# Substitutions in a nanobody designed against phosphopantetheine adenylyltransferase

The target was bacterial phosphopantetheine adenylyltransferase: MKRAVKAIYPGSFDPITNGHIYIAERAASIFDEVRVSVLVNSQKRSTFSVDERCSMAREALSYLPNVTVGHFQGLLVDYLRCEESRVIIRGLRAMSDFEYEFQMALMNRQLAPEIETFFIVTDPQYSYISSSVIRDIFQFGGSVHDVVPPGVFRRLRERFPPQTPQTPQRNPAGEQRKTEGGAP

The starting nanobody (VHH) was: QVQLVESGGGSVQAGGSLRLSCAASGVLLDILTMGWFRQAPGKQREFVAAIYIDNGRTYYADSVKGRFTITRDNAKNTMYLQMDSLKPEDTAVYYCNAVQRLGLPQVEQYWGQGTQVTVSS

Predicted complex (target, then binder):
Amino acid sequence: MKRAVKAIYPGSFDPITNGHIYIAERAASIFDEVRVSVLVNSQKRSTFSVDERCSMAREALSYLPNVTVGHFQGLLVDYLRCEESRVIIRGLRAMSDFEYEFQMALMNRQLAPEIETFFIVTDPQYSYISSSVIRDIFQFGGSVHDVVPPGVFRRLRERFPPQTPQTPQRNPAGEQRKTEGGAP
Amino acid sequence: QVQLVESGGGSVQAGGSLRLSCAASGVLLDILTMGWFRQAPGKQREFVAAIYIDNGRTYYADSVKGRFTITRDNAKNTMYLQMDSLKPEDTAVYYCNAVQRLGLPQVEQYWGQGTQVTVSS
């Protein structure tokens, strides 16, 4: 009898993107269970609430029968122990991600030697996709239809409804007023 | 497009067995999973079992674990659900399901017409 392997895929998912779905799908085909786990960070303002982020993730991942969605606060390794899991899943988009992710994997192993981090390399077409880039592109009026699930796109429109047309390009001699696309 | 046709439904007494079949045809590239869902009268459709095509891993709803077995015949593109130790609570229309990636980021789900399973006490 094989023991079931439950893996935790943690992240902010603010919002979940097609890049995240790619990683979750590949993990679901490898592990017996995958729990996509939304991080709650009370010291950081998120664009979407925890409930909204979980709802978007559940909707987007509902076609995967062995994927569940949860949330957690505090140390990741404590969460894995509570979930009776020994496997952390992380996606890698580029070498610059690797340095940070390697450091975090070492720290997590120091804190919980029984826990292992598995990296899944993203598909190259998703290597430039992040939740923050998607939010920025959408707020500037750019199209994100191809990089997020339909439910996420709908919620982006609700969160950032069209209010005014893009400000016309200023002449070099005149002032140009543009709607500020803000970070967080 | 993927077309799914279920067969094998019917009536049986509690404790009996049935085997459902689902024949798949059409464009069968990039199928991620095939599986079974069921819907009892007045209830929402619920997951029963699934199989990942690339590695054969199976997954079952708790209510059927140990009683139902999903298998696939790769040569015939046919999926089966062996249902043993049937209970009246298993009475439902059973739907075959397939999940296909048509292109990133799009995933399509396909459903069969359904086959009735009735378990009498």
């Amino acid at each position: 009898m094989k023991r079931a392997v439950k893996a935790i895929y943690p992240g902010s998912f603010d919002p979940i993107t097609n890049g995240h779905i790619y990683i979750a799908e590949r993990a679901a085909s490898i592990f017996d269970e995958v729990r996509v786990s939304v991080l709650v960070n009370s010291q950081k303002r998120s664009t979407f609430s925890v409930d909204e982020r979980c709802s978007m993730a559940r909707e987007a991942l509902s076609y995967l029968p062995n994927v569940t969605v949860g949330h957690f606060q505090g140390l990741l390794v404590d969460y894995l122990r509570c979930e009776e899991s020994r496997v952390i899943i992380r996606g890698l988009r580029a070498m610059s991600d690797f340095e940070y992710e390697f450091q975090m994997a070492l720290m997590n192993r120091q804190l919980a030697p029984e826990i292992e981090t598995f990296f899944i390399v993203t598909d190259p077409q998703y290597s430039y996709i992040s939740s923050s880039v998607i939010r920025d592109i959408f707020q500037f009026g750019g199209s994100v239809h191809d990089v997020v699930p339909p439910g996420v796109f709908r919620r982006l429109r609700e969160r950032f409804p069209p209010q005014t047309p893009q400000t016309p390009q200023r002449n070099p001699a005149g002032e140009q007023r543009k709607t500020e696309g803000g970070a967080p | 497009q993927v077309q799914l046709v279920e067969s094998g439904g019917g009536s049986v007494q509690a404790g009996g067995s049935l085997r459902l079949s689902c024949a798949a045809s059409g464009v069968l590239l990039d199928i991620l999973t095939m599986g079974w869902f069921r819907q009892a009268p007045g209830k929402q459709r619920e997951f029963v079992a699934a199989i990942y095509i690339d590695n054969g891993r199976t997954y079952y709803a708790d209510s059927v674990k140990g009683r139902f077995t999903i298998t696939r015949d790769n040569a015939k593109n046919t999926m089966y659900l062996q249902m043993d130790s049937l209970k009246p609570e298993d009475t439902a229309v059973y739907y075959c399901n397939a999940v296909q990636r048509l292109g990133l980021p799009q995933v399509e789900q396909y459903w069969g017409q359904g086959t009735q399973v009735t378990v009498s006490s």

The site combined target helix residues, including Asn18, Ile21, Tyr22, Glu25, Ala28 to Ile30 and Tyr126, with loops bearing Phe31, Asp32 and Tyr63 to Asn66. Numbering runs sequentially along each chain and follows no antibody scheme.

Nothing was measured: the structures were predicted, and binding changes reflect a model's assessment of each interface. Each variant was built from and compared with the best design so far, called the reference. Substitutions always refer to the binder.

## p.Tyr52Thr

Binder Tyr52, in CDR2, lay against target Ala28, Ser29 and Asn66 and hydrogen-bonded to Asn66. Threonine was strongly disfavored by the calculation, which could no longer place the nanobody reliably. The short side chain probably could not replace the ring's broad surface or the reach of its hydroxyl.

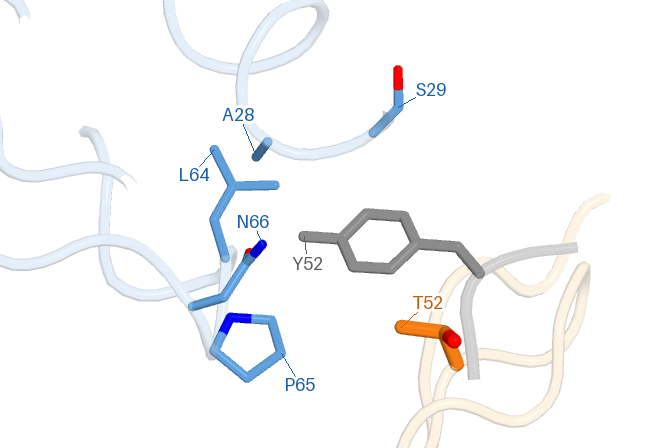
Binder p.Tyr52Thr near target Ala28, Ser29 and Asn66, with the old side chain gray, the new one orange and target residues blue. Here and below, any dashes link polar atoms that lie close in one sampled model; the text goes by what most predictions agree on, which may be fewer bonds.

## p.Leu104Phe, p.Pro105Met and p.Val107Trp

In CDR3, binder Leu104 touched target Tyr126, Pro105 touched target Asn18, and Val107 touched target Tyr63. The variant ranked far lower and had no dependable binding geometry. Three larger side chains may have crowded the loop, though none could be blamed individually.

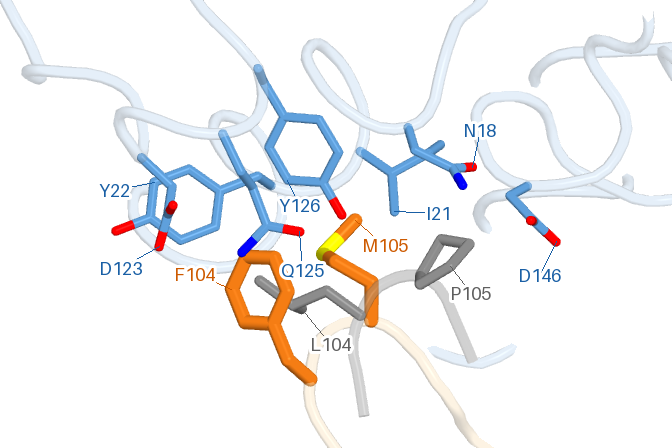
Binder p.Leu104Phe and p.Pro105Met near target Asn18, Ile21, Tyr22 and Tyr126.

## p.Arg57Ile

Binder Arg57, in CDR2, hydrogen-bonded to the backbone of target Ile30 and formed a salt bridge with target Asp32. Isoleucine was predicted to be very harmful, leaving the complex uncertain. Its side chain cannot form hydrogen bonds, which likely made it a poor partner for this polar edge.

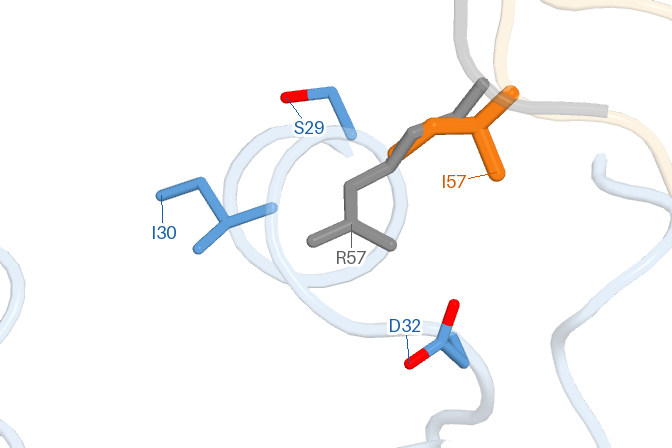
Binder p.Arg57Ile beside target Ser29, Ile30 and Asp32.

## p.Tyr52Pro and p.Leu104Arg

Binder Tyr52 covered target Ala28, Ser29 and Asn66, while Leu104 met target Tyr126. Computed binding fell sharply, and no trustworthy placement emerged. Proline may have distorted CDR2 as well as removing the aromatic ring, and arginine put charge at a hydrophobic contact; either could have been responsible.

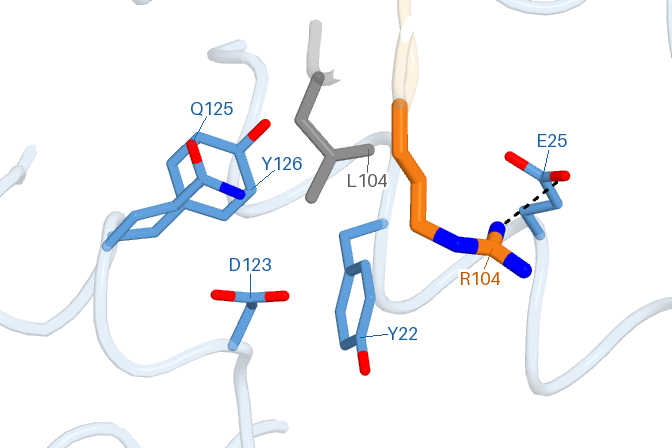
Binder p.Leu104Arg with target Tyr22, Glu25 and Tyr126.

## p.Leu104Ile and p.Gln106Leu

Binder Leu104 reached only target Tyr126, and its CDR3 neighbor Gln106 had no persistent partner. This pair outperformed the starting design in silico and became the reference.

Ile104 now nestled among target Asn18, Ile21, Tyr22 and Tyr126, and Leu106 met target Pro150. Binder Pro105 also gained target Pro149, and binder Tyr59 gained a hydrogen bond to target Asn66. Isoleucine, which branches closer to the backbone, may have fitted this largely hydrophobic patch better, but the two substitutions were not separated.

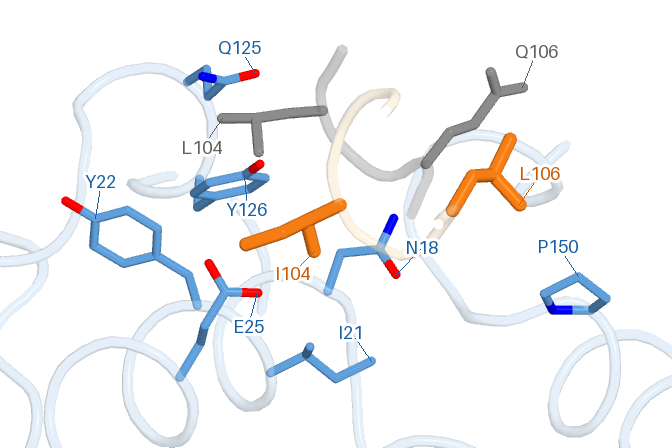
Binder p.Leu104Ile and p.Gln106Leu with target Asn18, Ile21, Tyr22, Tyr126 and Pro150.

## p.Tyr59Thr

Binder Tyr59, in CDR2, touched target Asp32 and Asn66, with hydrogen bonds to Asn66 and the backbone of target Ala28 and Phe31. Threonine ranked higher and was carried forward.

Thr59 rested against target Pro65 and Asn66. Binder Tyr52 lost contact with target Pro65, and framework Asp62 came near the like-charged target Glu33. These contacts did not explain the gain, although a smaller residue may have let CDR2 settle more comfortably.

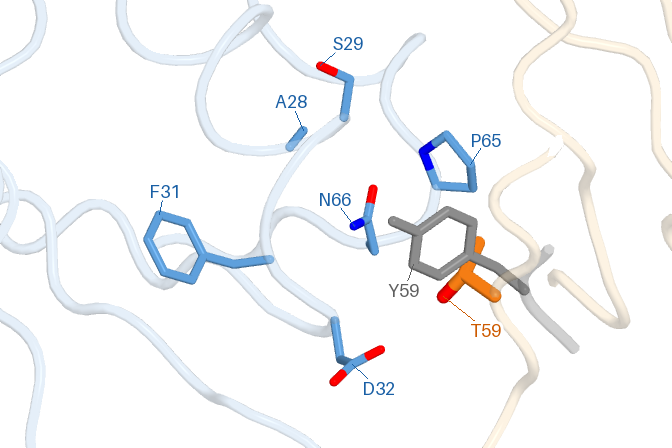
Binder p.Tyr59Thr among target Ala28, Phe31, Asp32, Pro65 and Asn66.

## p.Thr59Tyr, p.Ile104Pro and p.Pro105Val

Binder Thr59 touched target Pro65 and Asn66, Ile104 filled the patch around target Tyr22, and Pro105 met target Asn18 and Pro149. The combination underperformed badly in silico.

Tyr59 regained its hydrogen bond to target Asn66. Pro104 kept only target Tyr126, while Val105 took over the patch, and binder Tyr52 slipped off target Ser29. Covering the patch from a neighboring position was apparently insufficient, though restoring tyrosine may also have contributed.

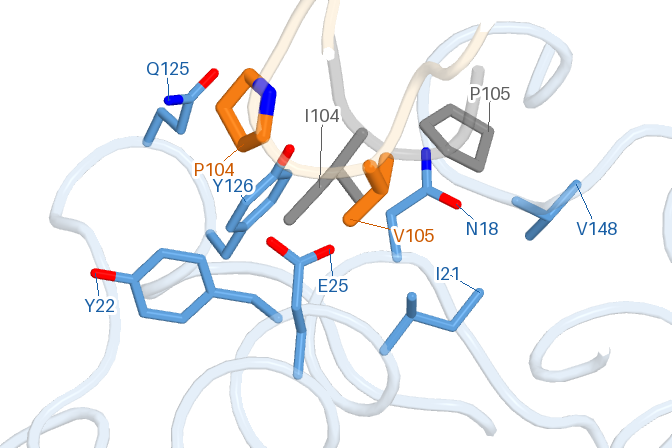
Binder p.Ile104Pro and p.Pro105Val near target Asn18, Ile21, Tyr22 and Tyr126.

## p.Leu32Tyr, p.Tyr52Leu and p.Arg101Ser

Binder Leu32, in CDR1, lay against target Glu25 and Tyr63. Arg101, in CDR3, formed a salt bridge with that glutamate and a hydrogen bond with that tyrosine, while Tyr52 engaged target Ala28, Ser29 and Asn66. The calculation heavily disfavored the variant and found no convincing arrangement. Disturbing all three binding loops probably removed too much support.

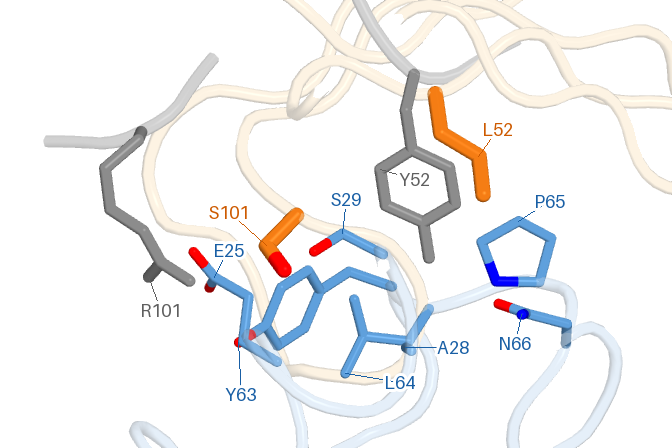
Binder p.Tyr52Leu and p.Arg101Ser, overlaid on the reference pose, with target Glu25, Ser29, Tyr63 and Asn66.

## p.Asn55His, p.Arg101Phe and p.Ile104Tyr

Binder Asn55, in CDR2, hydrogen-bonded to the backbone of target Ser29, Arg101 paired with target Glu25 and Tyr63, and Ile104 occupied the hydrophobic patch. This variant ranked far below the reference, with its position unresolved. Losing the salt bridge or introducing bulky rings could each have accounted for that.

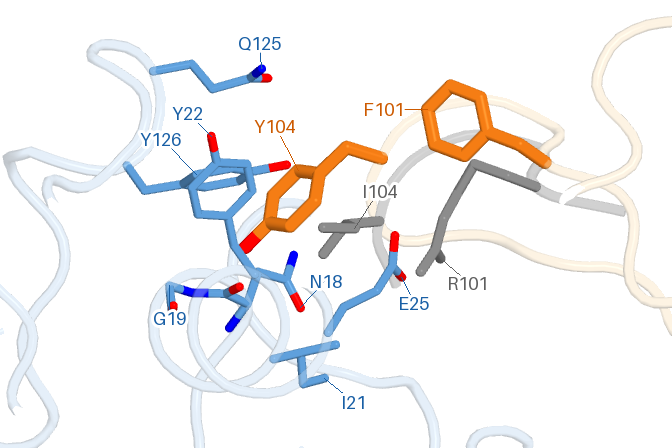
Binder p.Ile104Tyr and p.Arg101Phe, overlaid on the reference pose, near target Ile21, Tyr22, Glu25 and Tyr126.

## p.Leu32Ser

Binder Leu32 leaned on target Glu25 and Tyr63. With serine there, computed binding dropped steeply and the model could not settle on a complex. Leucine probably supplied nonpolar bulk that small, polar serine lacked, perhaps also sheltering the salt bridge made by binder Arg101.

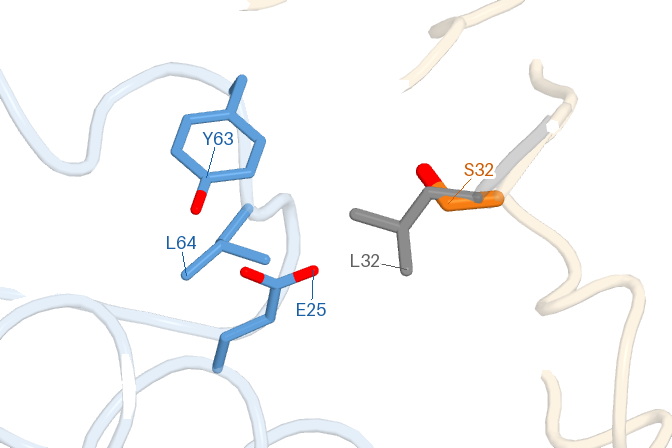
Binder p.Leu32Ser beside target Glu25, Tyr63 and Leu64.

## p.Arg57His

Binder Arg57 contacted target Ile30 and Phe31, hydrogen-bonded to the Ile30 backbone and paired with target Asp32. Histidine was predicted to be helpful and joined the reference.

His57 lay against target Ser29, Ile30 and Phe31 and hydrogen-bonded to the Phe31 backbone. The salt bridge was therefore dispensable. Alongside the isoleucine result, this suggested that the position rewarded close packing combined with a hydrogen bond to the target backbone.

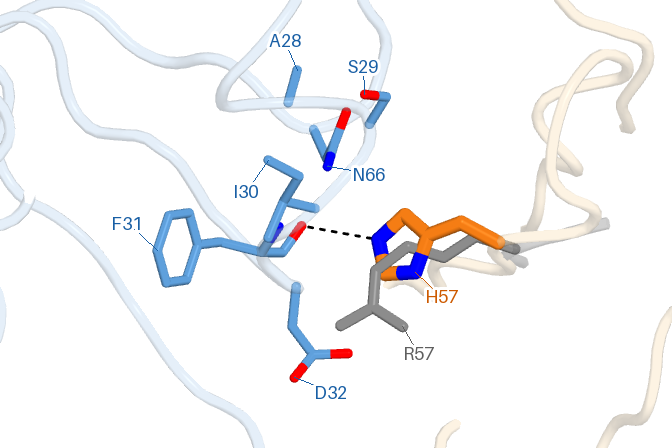
Binder p.Arg57His with target Ser29, Ile30, Phe31 and Asp32.

## p.Asp30Asn, p.Asp54Glu and p.Gln100Lys

Binder Asp30, Asp54 and Gln100, in CDR1, CDR2 and CDR3 respectively, made no consistent contact with the target. The calculation favored the variant, and all three substitutions were kept.

Glu54 only grazed target Arg26, and Asn30 and Lys100 still lacked partners, so contacts offered little explanation. A more positive net charge or altered loop preferences might have helped.

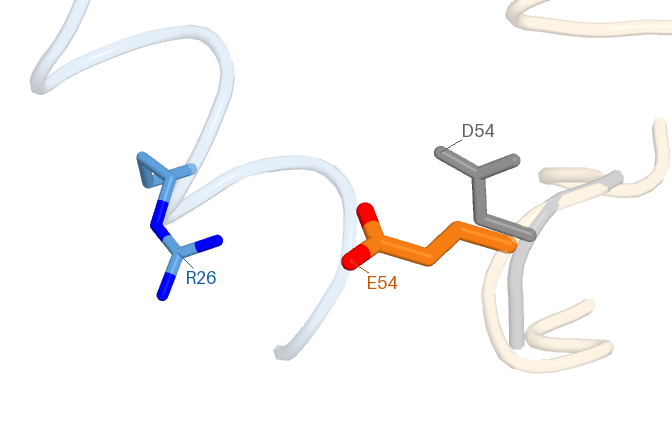
Binder p.Asp54Glu near target Arg26.

## p.Leu32Tyr and p.Arg101Thr

Binder Leu32 and Arg101 both engaged target Glu25 and Tyr63. Replacing them was predicted to be very harmful.

Tyr32 retained only target Glu25, and Thr101 had no lasting contact. New contacts elsewhere, including binder Ala50 with target Pro65, did not compensate. The likely cost was the lost salt bridge together with reduced coverage of target Tyr63.

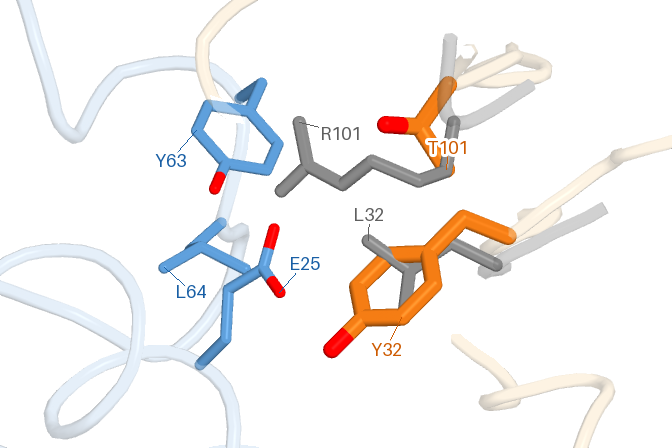
Binder p.Leu32Tyr and p.Arg101Thr with target Glu25, Tyr63 and Leu64.

## p.Ile104Pro

Binder Ile104 sat among target Asn18, Ile21, Tyr22 and Tyr126. The proline variant ranked lower.

Only the contact with target Tyr126 survived at this position. Binder Pro105 picked up target Ile21, but Arg101 lost its hold on target Tyr63. Proline's ring, tied back to the main chain, probably reached less far into the patch and reshaped CDR3.

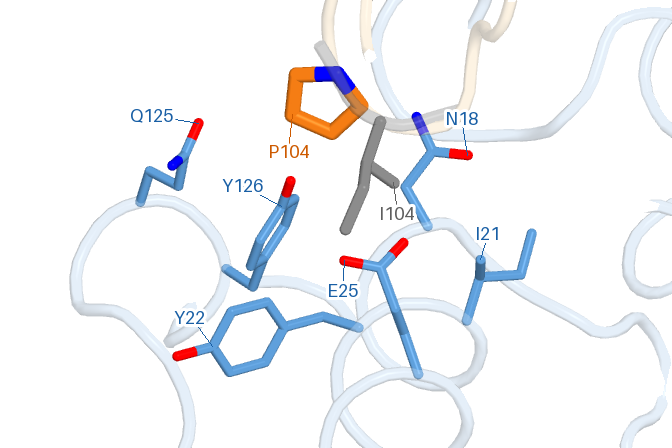
Binder p.Ile104Pro among target Asn18, Ile21, Tyr22 and Tyr126.

## p.Leu32Asp, p.Ile104Leu and p.Leu106Phe

Binder Leu32 touched target Glu25 and Tyr63, Ile104 filled its patch, and Leu106 by now only brushed target Pro150. Computed binding went far down, with no reliable pose to inspect. Aspartate beside target Glu25 plausibly caused repulsion, although the CDR3 substitutions could have shared the blame.

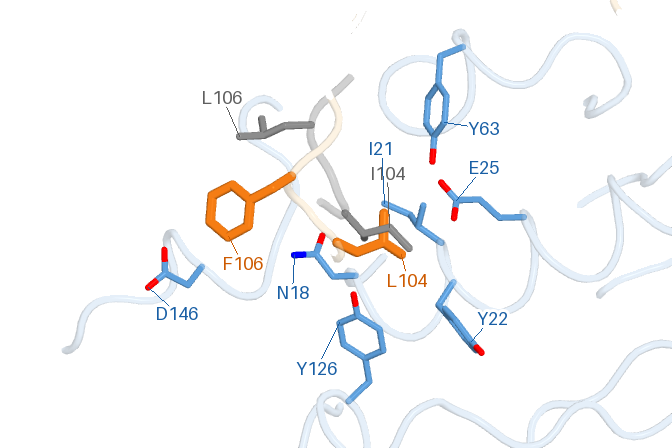
Binder p.Ile104Leu and p.Leu106Phe near target Asn18, Ile21, Tyr22, Tyr63 and Tyr126.

## p.Ile104Pro and p.Pro105Val

Binder Ile104 spanned target Asn18, Ile21, Tyr22 and Tyr126, and Pro105 met target Asn18 and Pro149. The pair underperformed the reference in silico.

Pro104 scarcely reached target Tyr126, Val105 touched only target Asn18, and binder Arg101 again lost target Tyr63. The resemblance to p.Ile104Pro alone suggested that valine did little to repair the loop.

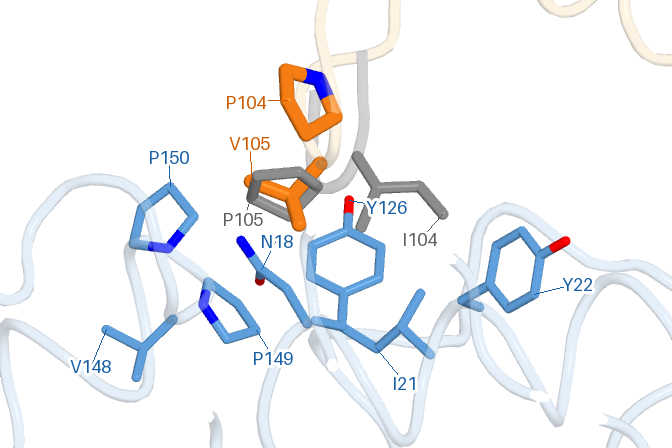
Binder p.Pro105Val and p.Ile104Pro with target Asn18, Tyr22, Tyr126 and Pro149.

## p.Pro105Thr

Binder Pro105 rested against target Asn18 and Pro149. Threonine was strongly disfavored by the calculation.

Thr105 touched target Asn18 and Ile21, while binder Ile104 lost target Ile21 and Tyr22, and Arg101 no longer lay against target Tyr63. Proline's rigidity probably helped aim Ile104 into the patch, a role that would have mattered less in variants already lacking that isoleucine.

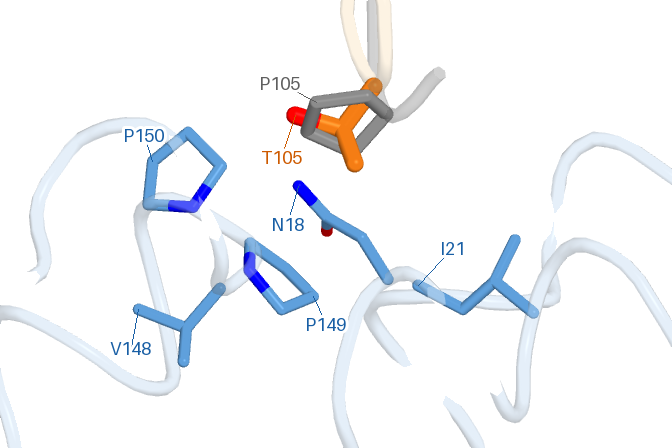
Binder p.Pro105Thr beside target Asn18, Ile21 and Pro149.

## The final design and what the target wanted

The best design overall was: QVQLVESGGGSVQAGGSLRLSCAASGVLLNILTMGWFRQAPGKQREFVAAIYIENGHTTYADSVKGRFTITRDNAKNTMYLQMDSLKPEDTAVYYCNAVKRLGIPLVEQYWGQGTQVTVSS

It carried p.Asp30Asn, p.Asp54Glu, p.Arg57His, p.Tyr59Thr, p.Gln100Lys, p.Leu104Ile and p.Gln106Leu. It ranked far above the start, and its interface was predicted with confidence.

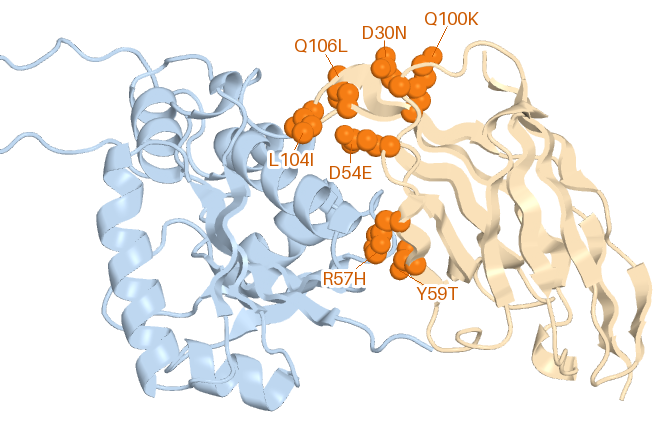
The final complex, with the target pale blue, the binder pale orange and side chains that differ from the start as orange spheres.

In CDR3, the predictions favored a branched hydrophobic isoleucine at 104 for the target's Asn18, Ile21, Tyr22 and Tyr126 patch, followed by a rigid proline at 105. Around target Glu25 and Tyr63, they favored keeping the binder's aliphatic Leu32 and long, positive Arg101, with Val107 alongside, although the last two were never changed alone.

In CDR2, they favored side chains that both pack and hydrogen-bond: aromatic Tyr52, His57 against the target backbone, and small Thr59, which ultimately bonded to the backbone of target Asp32. Binder Asn55 kept its bond to target Ser29. From the framework, Phe47 covered target Pro65 and Lys65 formed a salt bridge with target Glu33.

The clearest things to avoid in the binder, each disfavored on its own, were serine at 32, threonine at 52 or 105, isoleucine at 57 and proline at 104. Combinations that put large aromatic residues into CDR3 also ranked poorly, though no single cause was isolated. Overall, the predictions favored refining side-chain fit while preserving the hydrophobic anchors and the shape of CDR3.